# Editing a minibinder against a Rhodococcus DUF4247 protein

The target is a DUF4247 domain-containing protein from Rhodococcus.

Target sequence: MIGAALLATPACGSQARDHIADTYEYRGTSGDIDTYYSPDPVGTTVSRIVAEDEPAARQADGGNEYLRYDDDIVTVGAAPEGGSTITVEDLDGRYSSGGFVFLGPGFTPGSPAAGNPAGGSGSAK

Starting binder: SEDRKKMFYILLKIIQKIGEIDEEYKEFAEEFKELDYNKFNPKNLAISILKQARKAIELGVMTEEEFDKMAEDAGMPLSKILKYLQ

Backbone model:
């Protein structure tokens, strides 16, 4: 079985999304939203994610932390059992219909991220 | 459609009020006004109006009475906005 990567190229897409998928317990997917679990508190979990990949915009609201990346939004909030719930969704869904505008600057739909033009409506590919 | 348009412009006005004291919000307002209100979900607009109005009131750039009048004058009194959250 092949055990070594021949290329050490950056992954296409979000480094934060890959880090989250590799690091935290997957809890399921609903629509385009992937959910993970961290045993750490929200602040600690956010600090670890940010240390791995600095977001383009960051905002706290209502006990949740929102991290907007070029292609994704990551939300970290308290889990009912303790620790944190992490959700990851791309910018083509709720983001594109104004679902995160309440967070203020940096969460405007259609705004171009560095090097990545905004998608159209929803799941258009 | 008319309600979506009215709510979009209420939200823009609130963002502009915050932008009087916050440079990031000033830039946010300039980006926001160029967006197509037809692409916005009305519930998302209602949520955003209420949260941004609360921020504006907490910052002291707007009073609750001023928000009520702004919404009333635009044809979207608070009671009507709240129906989109139900």
């Amino acid at each position: 079985m092949i055990g070594a990567a021949l290329l050490a190229t950056p992954a296409c897409g979000s480094q934060a999304r890959d880090h989250i998928a590799d690091t935290y317990e997957y809890r399921g997917t609903s629509g385009d939203i992937d959910t993970y679990y961290s045993p750490d508190p929200v602040g600690t979990t956010v600090s670890r994610i940010v240390a791995e990949d600095e977001p383009a915009a960051r905002q706290a609201d209502g006990g949740n932390e929102y991290l907007r990346y070029d292609d994704d939004i990551v939300t970290v909030g308290a889990a009912p059992e303790g620790g944190s719930t992490i959700t990851v969704e791309d910018l083509d869904g709720r983001y594109s219909s104004g679902g995160f505008v309440f967070l203020g600057p940096g969460f405007t739909p259609g705004s171009p991220a560095a090097g990545n033009p905004a998608g159209g409506s929803g799941s258009a590919k | 459609s008319e309600d979506r348009k009215k709510m979009f412009y209420i939200l823009l006005k609130i963002i502009q009020k915050i932008g009087e004291i916050d440079e990031e919000y000033k830039e946010f307002a300039e980006e926001f006004k160029e967006l197509d209100y037809n692409k916005f979900n009305p519930k998302n607009l209602a949520i955003s109006i209420l949260k941004q109005a609360r921020k504006a009131i907490e910052l002291g750039v707007m009073t609750e009475e001023e928000f009520d009048k702004m919404a009333e004058d635009a044809g979207m009194p608070l009671s009507k906005i709240l129906k989109y959250l139900q």

All structures here are computed, and every reported effect rests on a model's assessment of the interface rather than on a measurement.

## Helix 2 and the loop that follows

Should E24→L be adopted, the target is predicted to be held far more weakly. E24, in the binder's second helix, rests against the target's P105. Leucine looks a reasonable partner for proline, yet the model cannot place this variant with confidence. Losing a polar side chain may matter, but the contacts don't settle it.

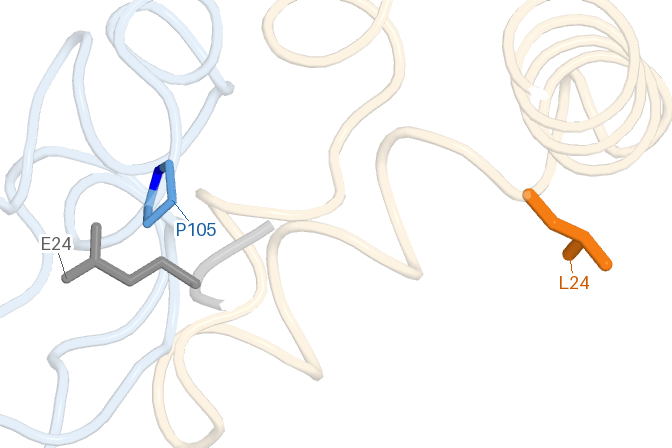
E24→L beside target P105, overlaid on the earlier pose, with the old side chain gray, the new one orange and the target blue. Throughout, dashed lines are the polar contacts of just the one model drawn; some don't hold up in repeat predictions, and the text doesn't count them.

After F28→L, F32→R and K39→L, predicted affinity is much lower, again without a reliable pose. In helix 2, F28 lies across the target's V101, G104, P105 and T108, and F32 also meets V101. The binder's loop residue K39 only grazes target S96 and S97. Shrinking one aromatic residue and replacing another with a charge could spoil a nonpolar contact, though no single edit can be blamed.

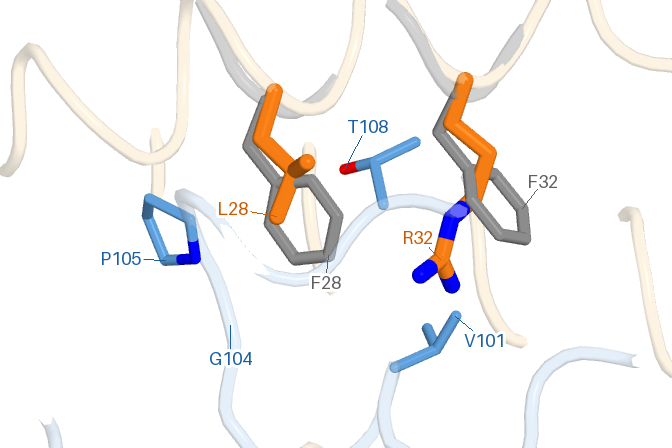
F28→L and F32→R overlaid on the earlier pose, with target V101, G104, P105 and T108.

For L35→A, K39→Q and Q52→R together, predicted binding is steady. In the loop, position 35 remains marginal, while Q39 gains a hydrogen bond to the target's S96 backbone and contact with its P109. In helix 3, R52 keeps glutamine's bond to the target's F102 backbone. Elsewhere, binder Y25 loses touch with target P105, so gains and losses may cancel. The starting binder remains the parent sequence.

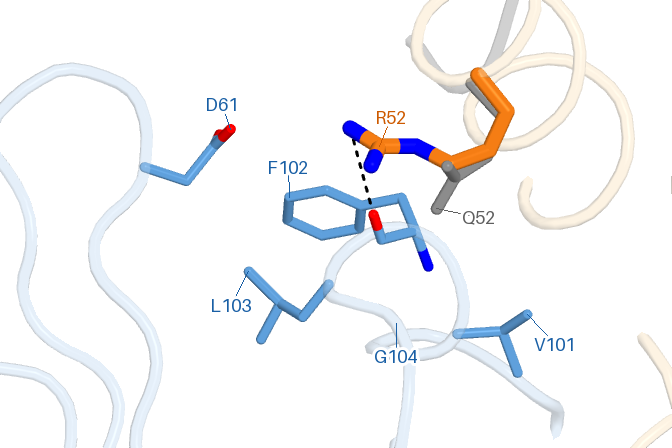
Q52→R with target D61, V101, F102, L103 and G104.

## The faces of helices 2 and 3

Carrying N44→Y, the binder is predicted to bind far better than the parent sequence. N44, in helix 3, hydrogen-bonds to the target's S97 backbone and sits over its G98 and G99. Tyrosine gives up that bond but covers S97 and both glycines, and reaches target R94. Glycines leave the backbone exposed, which plausibly suits a broad, flat ring. This design becomes the parent sequence.

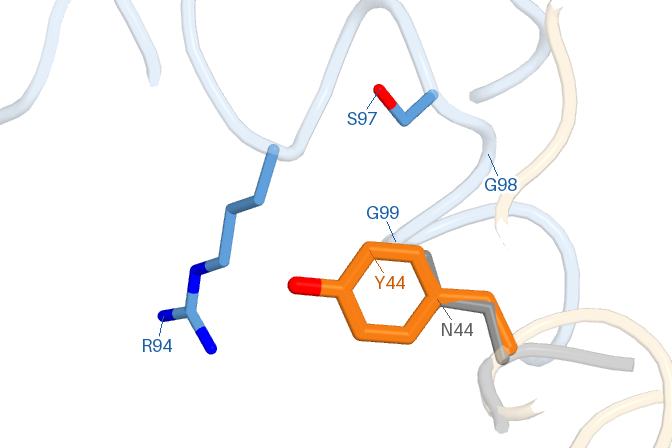
N44→Y with target R94, S97, G98 and G99.

The next design has Y25→L, and the predicted outcome is a large loss of affinity. Y25 in helix 2 leans on the target's P105, which leucine scarcely reaches. Binder L35 and F40 also lose contact with target P109. Aromatic rings stack well against proline, and a shorter, branched side chain is probably a poor substitute.

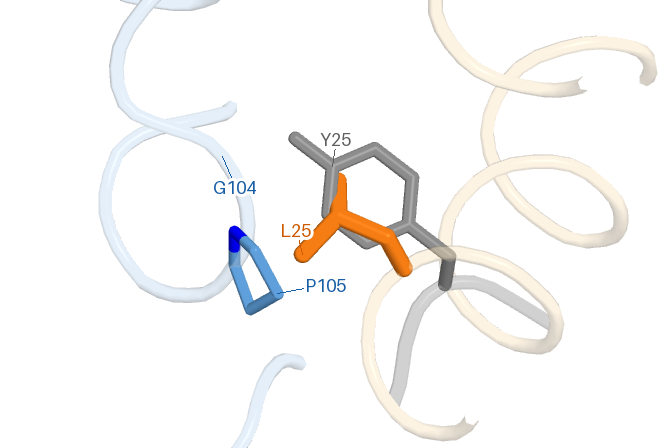
Y25→L with target G104 and P105.

Should Y44→Q be adopted, the modelled grip on the target is much weaker. No dependable pose emerges to replace tyrosine's coverage of target R94 and S97 through G99. Glutamine can form hydrogen bonds, but it lacks the ring surface this patch seems to favor.

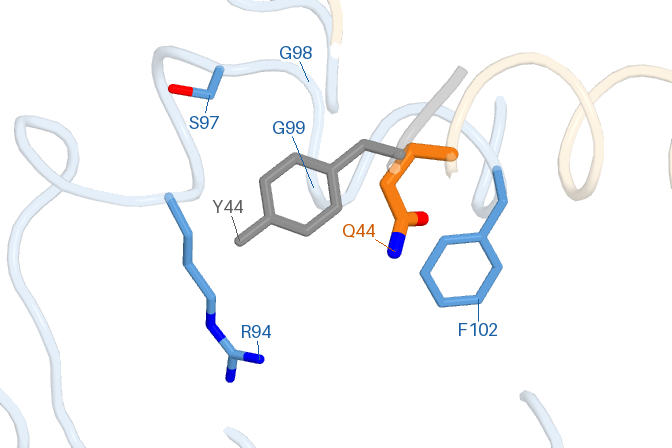
Y44→Q with target R94, S97, G98, G99 and F102.

After K51→R, computed affinity is about the same. Either residue at this helix 3 position forms a salt bridge with the target's D61 and lies against its F102. A positive charge on a long stalk appears to serve in both forms, and the parent sequence keeps lysine.

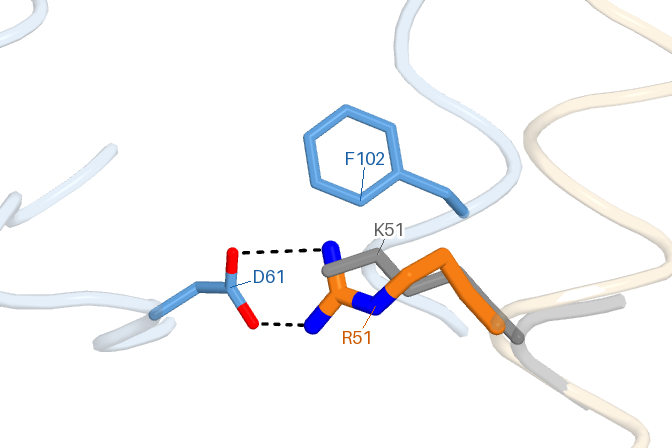
K51→R with target D61 and F102.

## The loop and the start of helix 3

For F40→T, predicted binding is far lower. From the binder's loop, F40 touches both G98 and P109 of the target, whereas threonine contacts only S97. The small side chain presumably cannot bridge these separate stretches of the target chain.

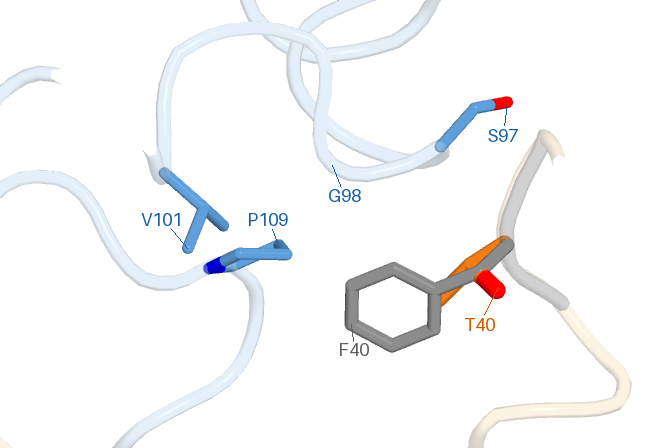
F40→T with target S97, G98, V101 and P109.

Carrying S48→M, the binder is expected to bind much worse than the parent sequence. S48 in helix 3 nestles against target V101 and F102 and hydrogen-bonds to the F102 backbone. The variant has no trustworthy pose. Methionine removes the hydroxyl and adds bulk at a close contact, and either change could be responsible.

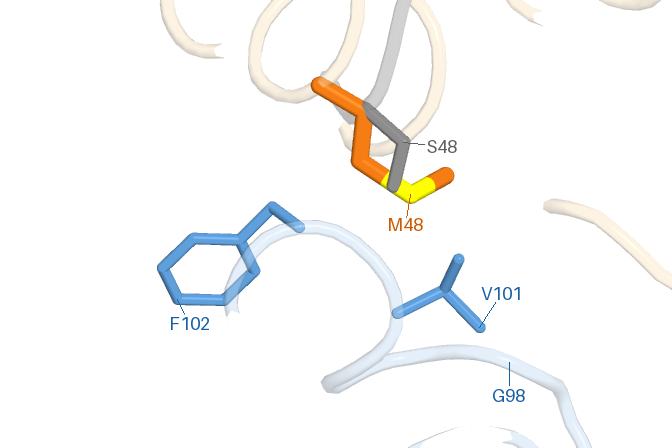
S48→M with target G98, V101 and F102.

With Y44→L, the prediction is a steep drop in affinity, and the model cannot settle on a placement. Leucine is nonpolar, but it lacks the flat face and reach that tyrosine brings to the target's glycines and R94. Together with the glutamine result, this suggests that shape matters more here than polarity alone.

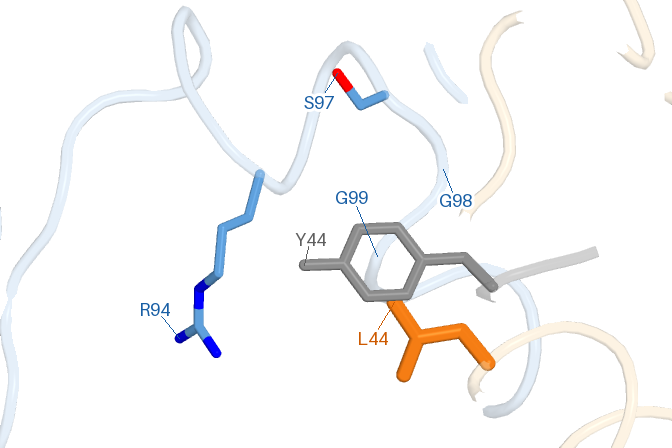
Y44→L with target R94, S97, G98 and G99.

## Along the target's V101 to S111 stretch

Should L35→K be adopted, the target is predicted to be held about equally tightly. Leucine in the binder's loop touches target P109. Lysine instead bonds to that residue's backbone and lies along T108, while binder E31 picks up contacts with target T108 and S111. These additions bring no clear benefit, perhaps because water competes for exposed hydrogen bonds, and L35 stays.

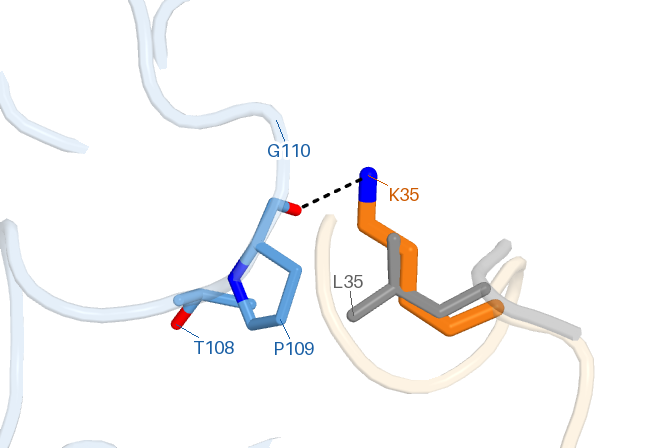
L35→K with target T108, P109 and G110.

After F28→M, predicted affinity is higher. Methionine keeps this helix 2 position against target G104 and P105, though contact with T108 drops away in this model. Binder Q52 also gains a hydrogen bond to the target's V101 backbone. A flexible side chain may let the helices settle more comfortably, but the contacts alone don't establish that. The edit joins Y44 in the parent sequence.

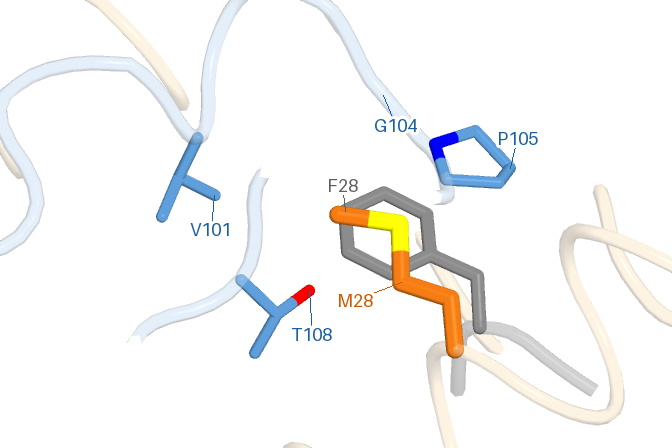
F28→M with target V101, G104, P105 and T108.

For Q52→L, computed binding is essentially unchanged. Glutamine's hydrogen bonds to the backbone of target V101 and F102 give way to nonpolar contact with F102, while binder I47 loses its own contact with that residue. Position 52 seems to accept either chemistry. The edit is not kept.

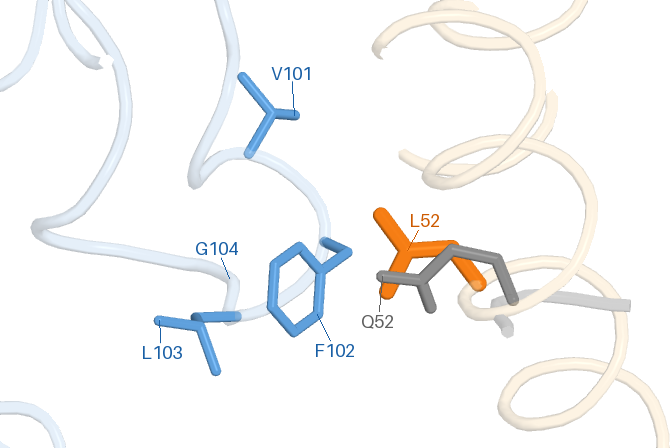
Q52→L with target V101, F102, L103 and G104.

Carrying E24→R, E31→N and Q52→I, the binder is predicted to bind better than the parent sequence. R24 maintains the contact with target P105. In helix 2, where E31 only brushed target T108 and S111, N31 hydrogen-bonds to T108 and the P109 backbone. I52 trades glutamine's hydrogen bonds for a nonpolar fit against target V101 and F102. The gain cannot be assigned to any one edit, and all three are carried forward.

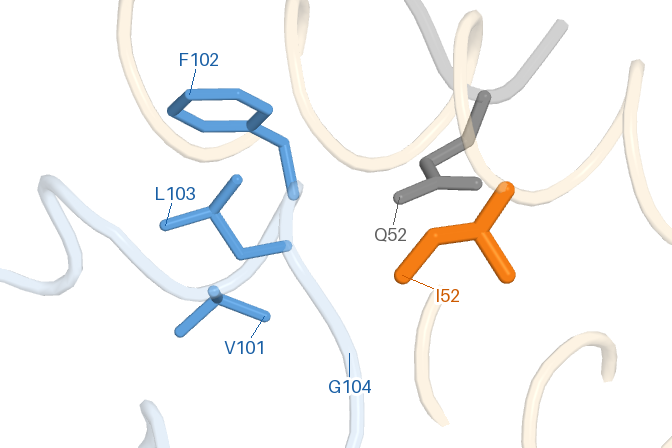
Q52→I with target V101, F102, L103 and G104.

## Across both helices

The next design combines R24→I, N31→T and Y44→L, and the predicted outcome is a large loss of affinity. I24 still meets target P105, but T31 exchanges asparagine's hydrogen bonds for contact with target G110. L44 covers target S97 through G99 without reaching R94. Y44→L was already costly alone, making it a likely contributor, though the other edits may add to the loss.

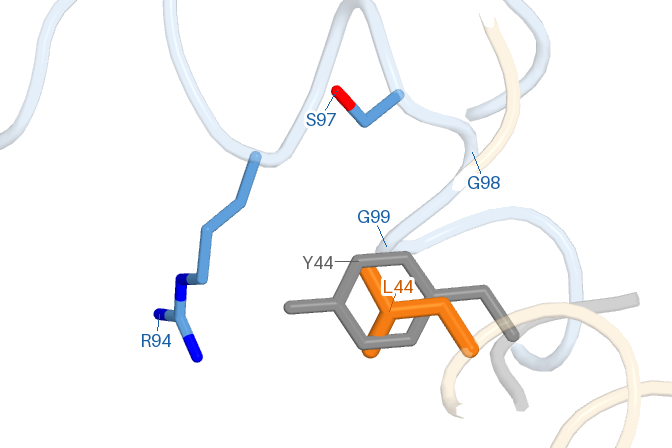
Y44→L with target R94, S97, G98 and G99.

Should R54→K be adopted, the modelled hold on the target stays about the same. Neither side chain at this helix 3 position makes a lasting contact with the target, and the charge is preserved. The parent sequence keeps R54.

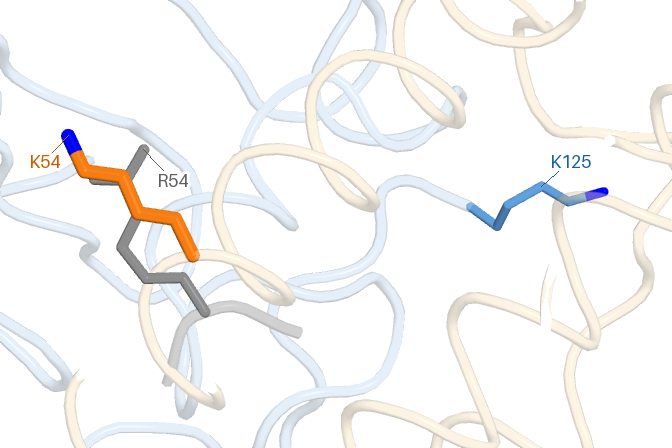
R54→K with target K125.

## What this target wants

The best design overall carries E24→R, F28→M, E31→N, N44→Y and Q52→I. It has a confidently modelled interface and is predicted to bind far better than the starting binder.

Final binder: SEDRKKMFYILLKIIQKIGEIDERYKEMAENFKELDYNKFNPKYLAISILKIARKAIELGVMTEEEFDKMAEDAGMPLSKILKYLQ

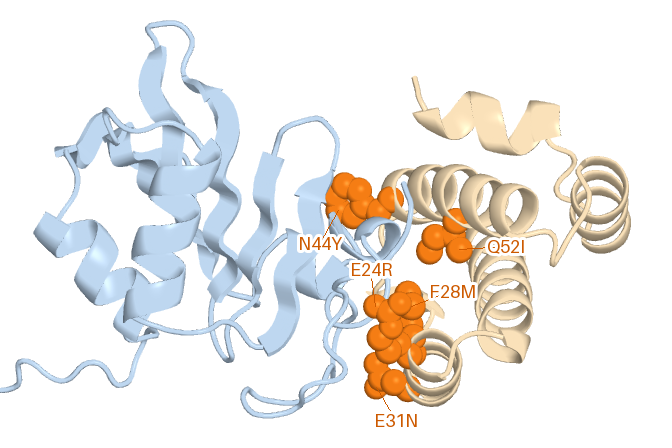
The final complex, with the target pale blue, the binder pale orange and the changed side chains as orange spheres.

The predictions favor aromatic rings against the target's glycines and prolines: binder Y44 over R94 and S97 through G99, F40 between G98 and P109, and Y25 against P105. Flexible methionine is preferred to phenylalanine at binder position 28.

Around target V101 and F102, the favored arrangement has a small, hydrogen-bonding S48, nonpolar F32 and I47, and lysine or arginine at 51 to pair with target D61. Binder N41 adds a backbone hydrogen bond to target S97. R24, N31 and I52 are supported only as a set, while positions 35, 52 and 54 tolerate the substitutions tried.

The predictions argue against smaller, nonaromatic replacements at binder positions 25, 40 and 44, methionine at 48, and leucine at 24.